# Side-chain replacements in a minibinder against a Vibrio DUF3828 protein

The target is a DUF3828 domain-containing protein from Vibrio.

Target sequence: MARHFIFSLSLSLLSLSSSHAMSLELHTTYLDLRAQMYHRQYEQVLESLAKKLKKNIEDVDIGKSPVKFGQAFPFVSSISGSLITELSFFQTVDKETGKGCLSVNGLTDNYEPVVVSLEFVWEEKRWKVSHSKIDFIANYDLFYKEADCSK

Starting binder sequence: MSILDRRFAPDGPFARLARAMLRDAVDFSPDLLRFAIEQFVDQVLSNARRALGEDFDEAEVLRRALRILRRRFGRSAEVDREIERVLRRR

Computed backbone of the complex, before any changes:
Amino acid sequence: MARHFIFSLSLSLLSLSSSHAMSLELHTTYLDLRAQMYHRQYEQVLESLAKKLKKNIEDVDIGKSPVKFGQAFPFVSSISGSLITELSFFQTVDKETGKGCLSVNGLTDNYEPVVVSLEFVWEEKRWKVSHSKIDFIANYDLFYKEADCSK
Amino acid sequence: MSILDRRFAPDGPFARLARAMLRDAVDFSPDLLRFAIEQFVDQVLSNARRALGEDFDEAEVLRRALRILRRRFGRSAEVDREIERVLRRR
């Protein structure tokens, strides 16, 4: 009974926060991407990648093979292996240009500080990853204090 | 030891980036190898710019990044060709 009540309250909170979730859509998209990578749902991951990242891919079976997917998108595949524990994140959305930036501060599996930054574009009525970077920083004081997808 | 020396140390952040991005690169096709090298170099430059400021010595950072690549892959002619292509595009 208490767990069902808690789940009902959680659904109500999600409903109330849907208008606030517009500012968190990038982070939610990132979490979905990580879950899809963890479950090896590579066809779903491909749908979250911008045309820019896929423009020279002709192999229709990439979404069906972990090896082929990892070879085609080594950078996307390395995000899950590098950042294990999330500590904080920052995001910026520019709706006029349809661009966004998410930076996630976290830890490797050896508790070493790392930052993952994802650039997003609005394509096909979805946020899609257009670029990503991994920044292994020297210490915890160097964690990002704002989203930074600059080159 | 300079800040740059520490960042390019064998256990430093840029060596760790190479290990993360290029773990299986020995098995990459030439096109994937080129893409992975380009992405690695771009991220090293971006991360160095953030750590050192916009006036950092880009040519020196690039030379050190390429040394990481050659150390990791040995004297492979294929890797050397892809490195040279990345350099020409800059």

All structures and binding effects described here are computed predictions, and none has been measured.

## 1. S29E

Binder Ser29 sits in a loop and has no steady contact with the target. Its replacement by glutamate is computed to be strongly favorable, and this variant becomes the reference, the design on which further replacements are made and judged.

Glu29 lies against target Lys68 and forms a salt bridge with it, probably helped by a reach and charge that serine lacks. Nearby, the backbone of binder Asp27 gains a hydrogen bond to target Gln71.

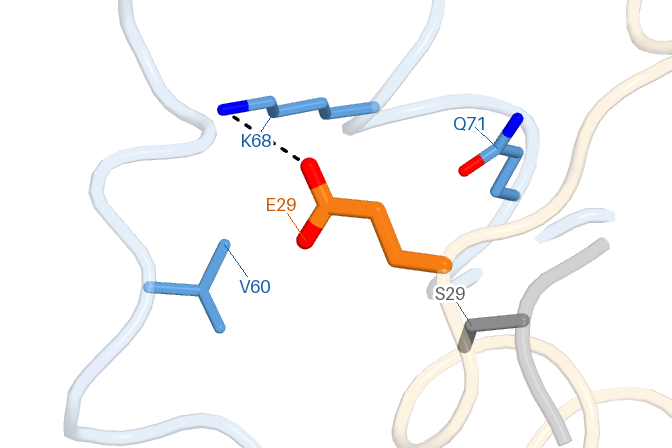
S29E beside target Val60, Lys68 and Gln71, with the old side chain gray, the new one orange and target residues blue. Each close-up shows one of several predicted models, with close polar atoms joined by dashes; the text goes by what most predictions agree on, which may be fewer bonds.

## 2. M21F and S46D

Binder Met21, in a loop, rests on target Pro74 and Phe75. Ser46, in binder helix 3, hydrogen-bonds to target Lys133 and the Ser150 backbone and touches Lys151. The pair is computed to be strongly unfavorable.

The binder shifts on the target. Phe21 keeps methionine's partners and adds Ser78, while Asp46 only grazes Lys151. The lost serine bonds are a plausible cause, though this variant cannot separate the two replacements.

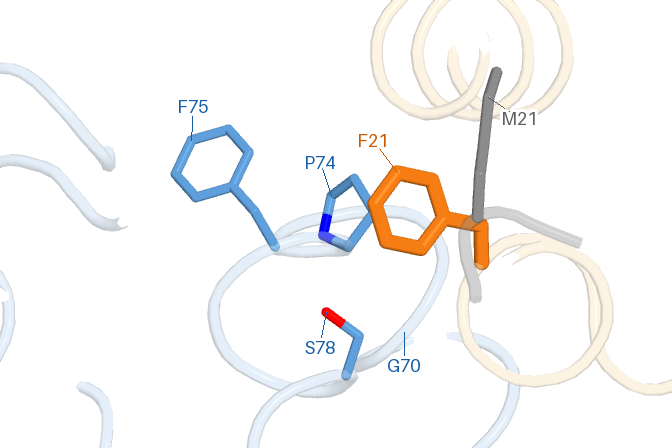
M21F with target Gly70, Pro74, Phe75 and Ser78.

## 3. R7F, E29D, L32S and F40D

Arg7, in binder helix 1, pairs with target Asp135 and bonds to the Phe136 backbone, while binder Glu29 pairs with Lys68. In helix 3, Leu32 contacts target Ile57, Lys68, Gln71 and Ala72, and Phe40 meets target Phe75. The combined change is computed to be unfavorable by a wide margin.

No reliable binding arrangement emerges, so new contacts cannot be assigned. Removing a charge pair while making two hydrophobic contact residues polar may strip away too much support.

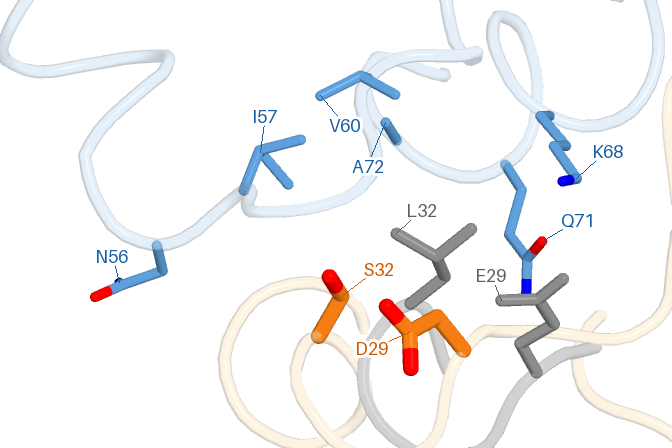
L32S and E29D, with target residues including Ile57, Lys68, Gln71 and Ala72.

## 4. S46D

Binder Ser46, which bonds to target Lys133 and the Ser150 backbone, is now replaced alone. The computed effect is strongly unfavorable.

Asp46 holds no steady target contact, and binder Arg16 trades its salt bridge with target Glu112 for one with Asp109. Nearby lysines might seem to invite an acid, but the site appears to prefer a small hydroxyl, which can donate a hydrogen bond as a carboxylate cannot. This replacement could explain much of variant 2.

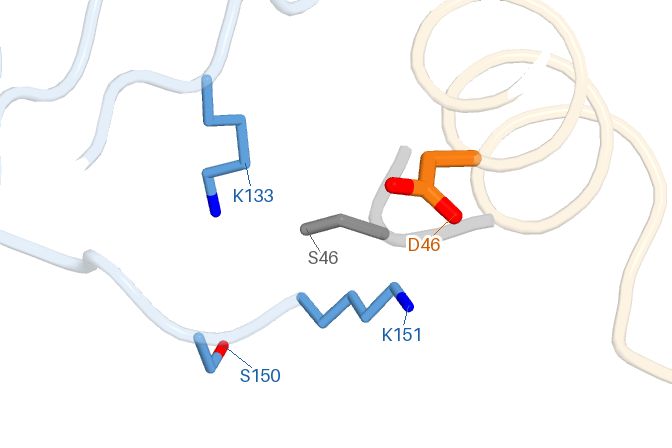
S46D near target Lys133, Ser150 and Lys151.

## 5. L17Q and Q43N

Leu17, in binder helix 2, sits against target Phe75, Ile134 and Phe136. Gln43, in helix 3, touches target Phe75 and Lys133 and bonds to the strand backbone at Ser132 and Ile134. This variant is computed to be unfavorable.

Gln17 retains only Phe136, and Asn43 only the Ile134 bond. A polar amide probably suits leucine's hydrophobic patch poorly, but both positions lose contacts.

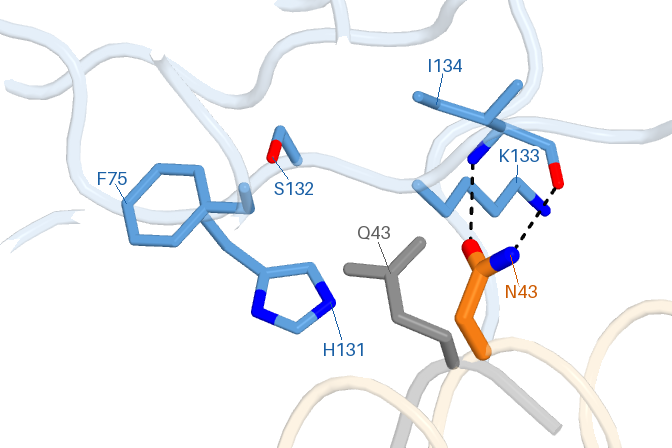
Q43N with target Phe75 and the strand from His131 to Ile134.

## 6. D24A, F28I, F35N and Q43N

In the binder loop, Asp24 has no steady partner and Phe28 touches target Gln71. In helix 3, Phe35 lies against target Asn56, Ile57, Ala72 and Phe73, and Gln43 bonds to the target's Ser132 and Ile134 backbone. Together the replacements are computed to be favorable, and all four enter the reference.

Ala24 brushes Gln71, and Ile28 keeps that contact. Asn35 bonds to the backbone of target Leu53 and Ala72, while Asn43 preserves both strand bonds, this time with Leu17 present. Short amides meeting exposed backbone may supply the gain, although no replacement is isolated here.

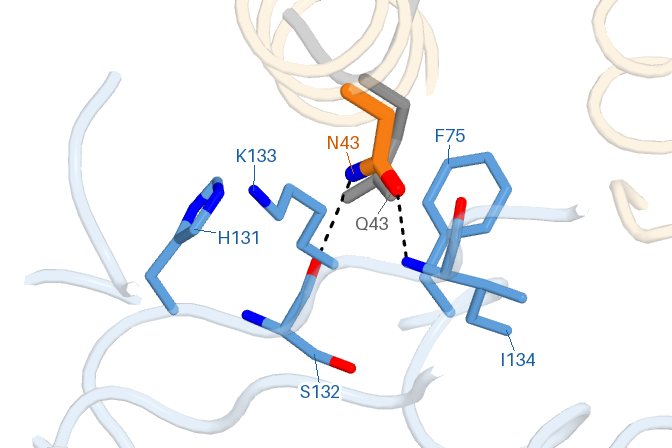
Q43N facing target Phe75, Ser132, Lys133 and Ile134.

## 7. A36L and F40Y

In binder helix 3, Ala36 touches target Pro74 and Phe40 touches target Phe75. Enlarging both is computed to be unfavorable.

Leu36 still meets Pro74, but Tyr40 has no steady contact. Binder Leu17 also loses Phe75, and Met21 loses Pro74. The added bulk or the new hydroxyl may disturb the close fit around these target rings.

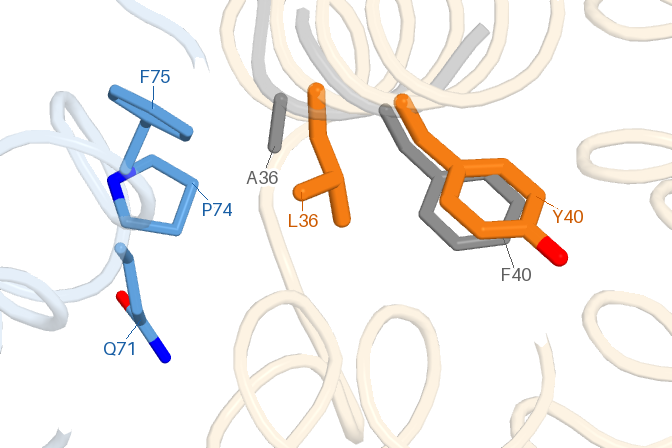
A36L and F40Y with target Gln71, Pro74 and Phe75.

## 8. N43Q

Binder Asn43 contacts target Phe75 and Lys133 and bonds to the Ser132 and Ile134 backbone. Restoring glutamine is computed to be strongly unfavorable.

Gln43 has the same partners, so its own contacts do not explain the result. Elsewhere, binder Leu17 loses target Ile134 and binder Leu32 loses Ile62, hinting that the extra methylene changes how the helices sit. This supports asparagine in the present background and suggests that L17Q was the liability in variant 5.

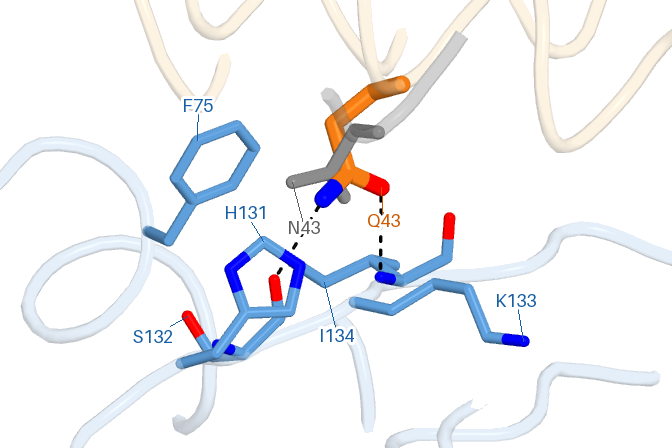
N43Q alongside target Phe75 and His131 through Ile134.

## 9. L17M

Binder Leu17 occupies the patch formed by target Phe75, Ile134 and Phe136. Methionine here is computed to be about neutral, so the reference keeps leucine.

Met17 retains those partners and also reaches target Ser78. The patch seems to accept either hydrophobic side chain, with no evident benefit from the extra contact.

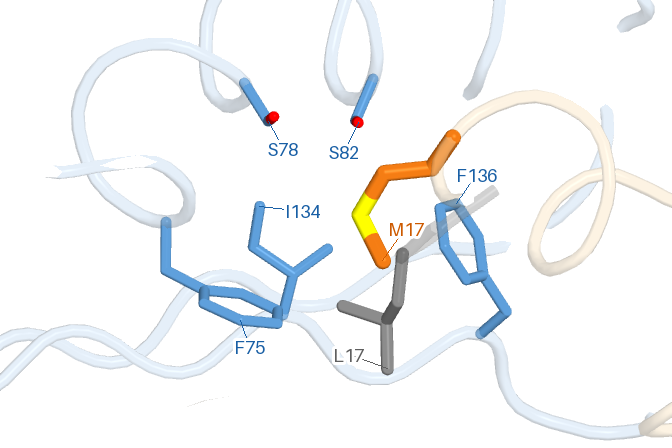
L17M with target Phe75, Ser78, Ile134 and Phe136, the old binder overlaid on the new pose.

## 10. A36N, Q39V, F40L and R49D

Along binder helix 3, Ala36 touches target Pro74, Gln39 contacts Leu53 and Phe75 and bonds to the Ala72 backbone, Phe40 meets Phe75, and Arg49 bonds to the Lys151 backbone. The set is computed to be highly unfavorable.

Asn36 adds a bond to the target Gln71 backbone, and Leu40 keeps Phe75. Val39 touches Phe75 and His131 but gives up Leu53 and Ala72, while Asp49 disengages. Losing the hydrogen bonds from positions 39 and 49 may outweigh the new one.

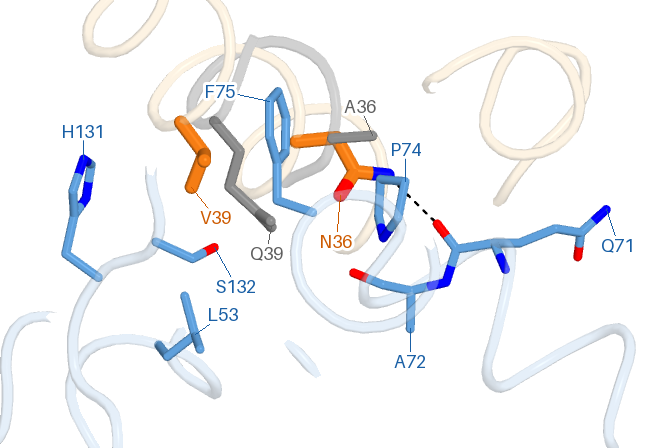
Q39V and A36N among target Leu53, Gln71, Ala72, Pro74, Phe75 and His131.

## 11. N47S

Asn47, in binder helix 3, lies against target Lys133 and Asp135 and bonds to the Ile134 backbone. Serine is computed to be strongly unfavorable.

Ser47 bonds to the Asp135 side chain instead, losing asparagine's other contacts. It is probably too short to reach the strand backbone, and its new hydrogen bond appears to be a poor substitute.

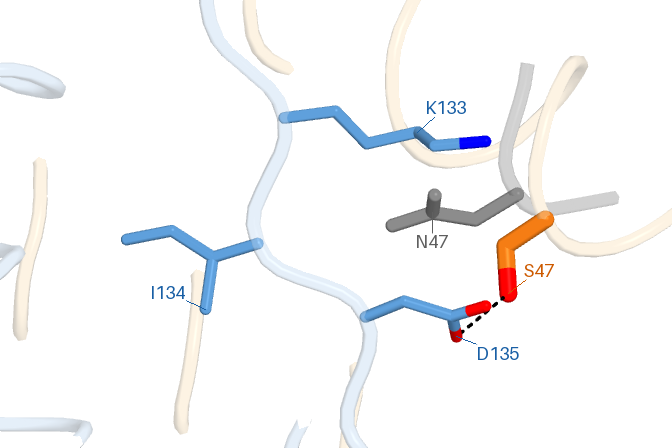
N47S beside target Lys133, Ile134 and Asp135.

## 12. E29D and A36L

In the current reference, binder Glu29 lies near the similarly charged target Asp59, and binder Ala36 touches Pro74. The computed outcome of replacing both is unfavorable.

Asp29 stays near Asp59 and gains a backbone hydrogen bond to target Gln71. Leu36 keeps Pro74, but neighboring Asn35 loses its bonds to the target backbone. As in variant 7, bulk at position 36 is a possible but unisolated cause.

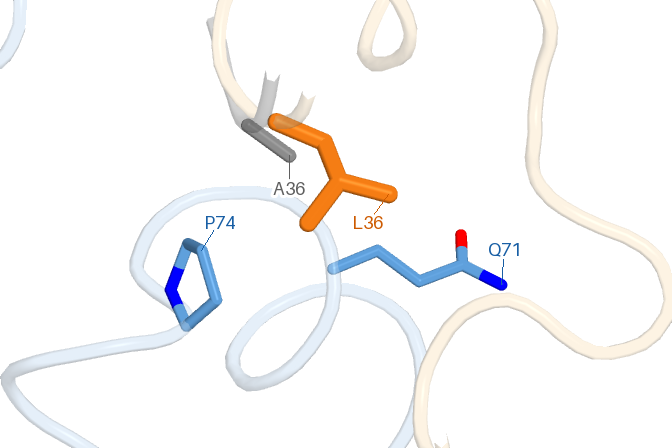
A36L next to target Gln71 and Pro74.

## 13. R16A

Arg16, in binder helix 2, forms a salt bridge with target Glu112 and leans on Phe136. Trimming it to alanine is computed to be unfavorable.

Ala16 still touches Phe136, which points to the missing charge pair as the likely cost.

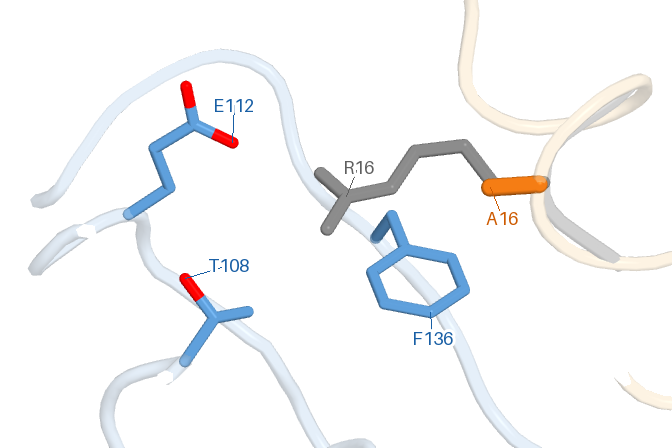
R16A with target Thr108, Glu112 and Phe136.

## 14. V41A and S46D

In binder helix 3, Val41 has no steady target partner, while Ser46 bonds to target Lys133 and the Ser150 backbone. This variant is computed to be strongly unfavorable.

Ala41 also stays out of contact. Asp46 now bonds to target His131 and rests against Lys133, yet neither serine bond survives. Given variant 4, their loss is the likelier explanation.

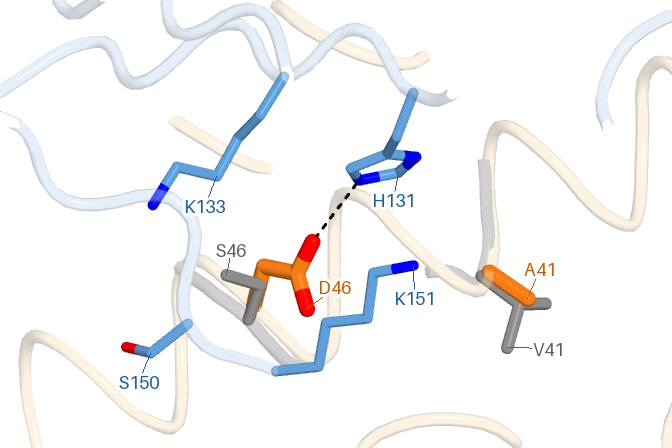
S46D and V41A with target His131, Lys133, Ser150 and Lys151.

## 15. I28L and D31E

Ile28, in the binder loop, touches target Gln71, and Asp31, in helix 3, bonds to the target Glu58 backbone. The pair is computed to be essentially neutral and is not carried forward.

Both contacts persist, although Glu31 comes close to the negative charge of Glu58. These positions appear to tolerate similar side chains that preserve their interactions.

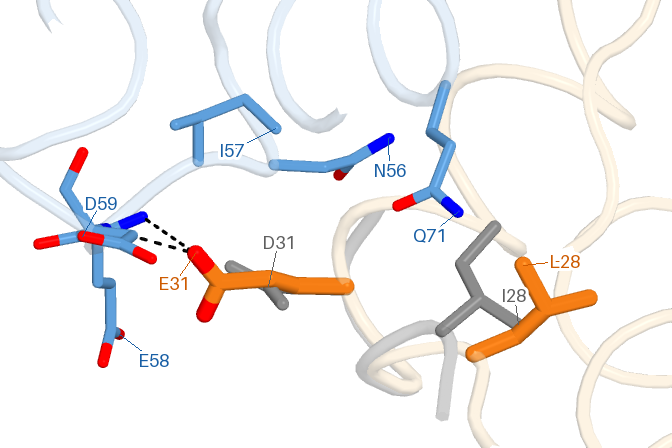
D31E and I28L near target Asn56 through Asp59 and Gln71.

## 16. L32I and Q39W

Binder Leu32 nestles among target Ile57, Ile62, Lys68, Gln71 and Ala72. Binder Gln39 touches Leu53 and Phe75 and bonds to the Ala72 backbone. Their replacement is computed to be unfavorable by a large margin.

Ile32 keeps only Gln71 and Ala72. Trp39 contacts target Phe75 and Ile134 and bonds to Ser132, leaving Leu53 and Ala72. Isoleucine's earlier branching, tryptophan's bulk or both may unseat this end of helix 3.

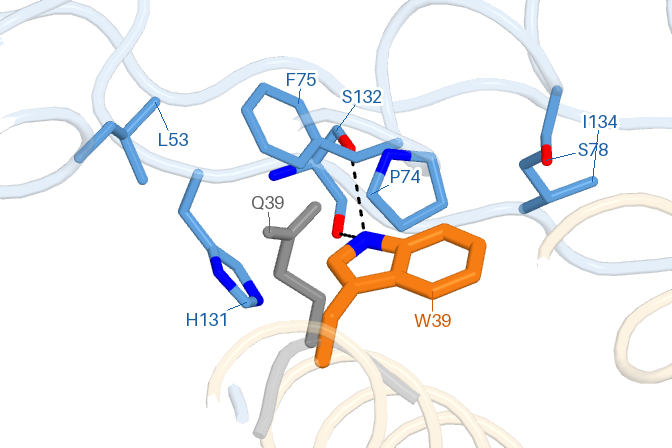
Q39W with target residues including Leu53, Phe75, Ser132 and Ile134.

## 17. V26R and D27G

In the binder loop, Val26 only skims target Gln71, and Asp27 has no steady partner. The pair is computed to be favorable, and both replacements join the reference.

Neither Arg26 nor Gly27 contacts the target steadily, so their contacts do not explain the gain. Glycine might ease the loop's turn, or reduced negative charge might help near the acidic target loop.

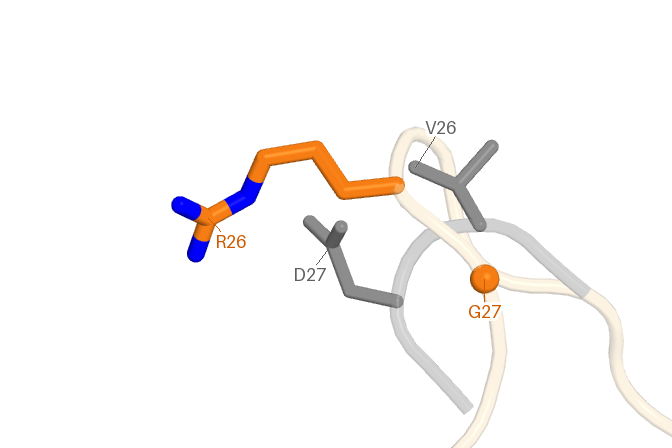
V26R and D27G, with no target residue close enough to be drawn.

## 18. P13F, A20V, A36L and S46H

In binder helix 2, Pro13 touches target Phe136 and Ala20 touches Phe75. In helix 3, Ala36 meets target Pro74, and Ser46 bonds to Lys133 and the Ser150 backbone. Enlarging all four is computed to be strongly unfavorable.

Phe13, Val20 and Leu36 keep the same partners. His46 bonds to target Tyr144 and Ser150 but no longer to Lys133. Binder Arg7 loses its salt bridge with Asp135, and Leu17 loses Ile134, suggesting that the combined bulk displaces existing contacts.

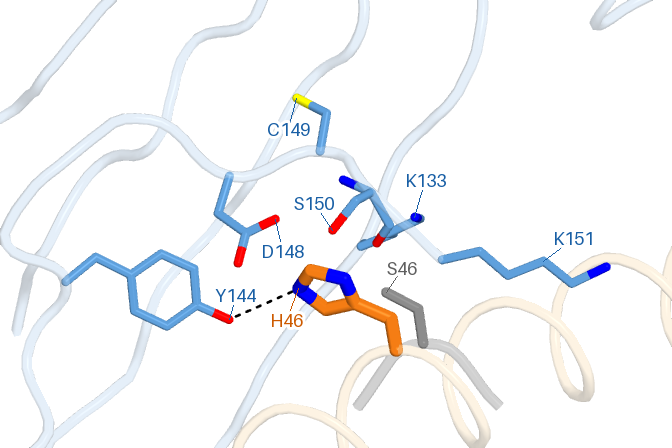
S46H among target Lys133, Tyr144 and Asp148 through Lys151.

## The resulting design

The best design is variant 17, which carries D24A, V26R, D27G, F28I, S29E, F35N and Q43N. It is computed to be strongly favorable relative to the start, and its interface is predicted with confidence.

Final binder sequence: MSILDRRFAPDGPFARLARAMLRAARGIEPDLLRNAIEQFVDNVLSNARRALGEDFDEAEVLRRALRILRRRFGRSAEVDREIERVLRRR

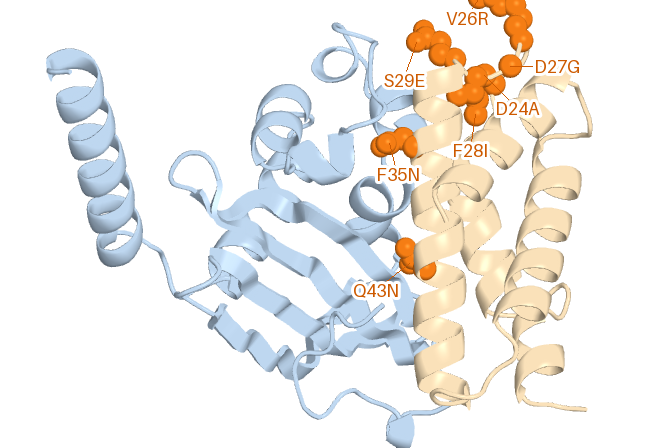
The final complex, with the target pale blue, the binder pale orange and side chains that differ from the start as orange spheres.

## What the predictions favor

The clearest preference is for short polar side chains on binder helix 3 that bond to the target backbone. Asn43 and Asn47 engage the strand from Ser132 to Ile134, and Ser46 links Lys133 with Ser150. Single replacements to Gln43, Asp46 or Ser47 each carry a large predicted cost. Binder Asn35 and Gln39 also bond to backbone, though their evidence comes only from combined replacements.

Around target Pro74, Phe75, Ile134 and Phe136, the predictions favor closely fitted hydrophobic residues: leucine or methionine at binder position 17 and, less certainly, alanine at 36 and phenylalanine at 40. Binder Leu32 fills a neighboring site by target Ile62 and Ala72. Combinations that enlarge position 36 or make 17, 32 or 40 polar are all computed to be unfavorable.

Among charged residues, the predictions favor binder Arg16 opposite target Glu112 and binder Glu29 near target Lys68, although the latter salt bridge is not present in every model. A nearby opposite charge is not enough to justify a replacement: beside target Lys133, they favor keeping serine's hydrogen bonds and avoiding aspartate.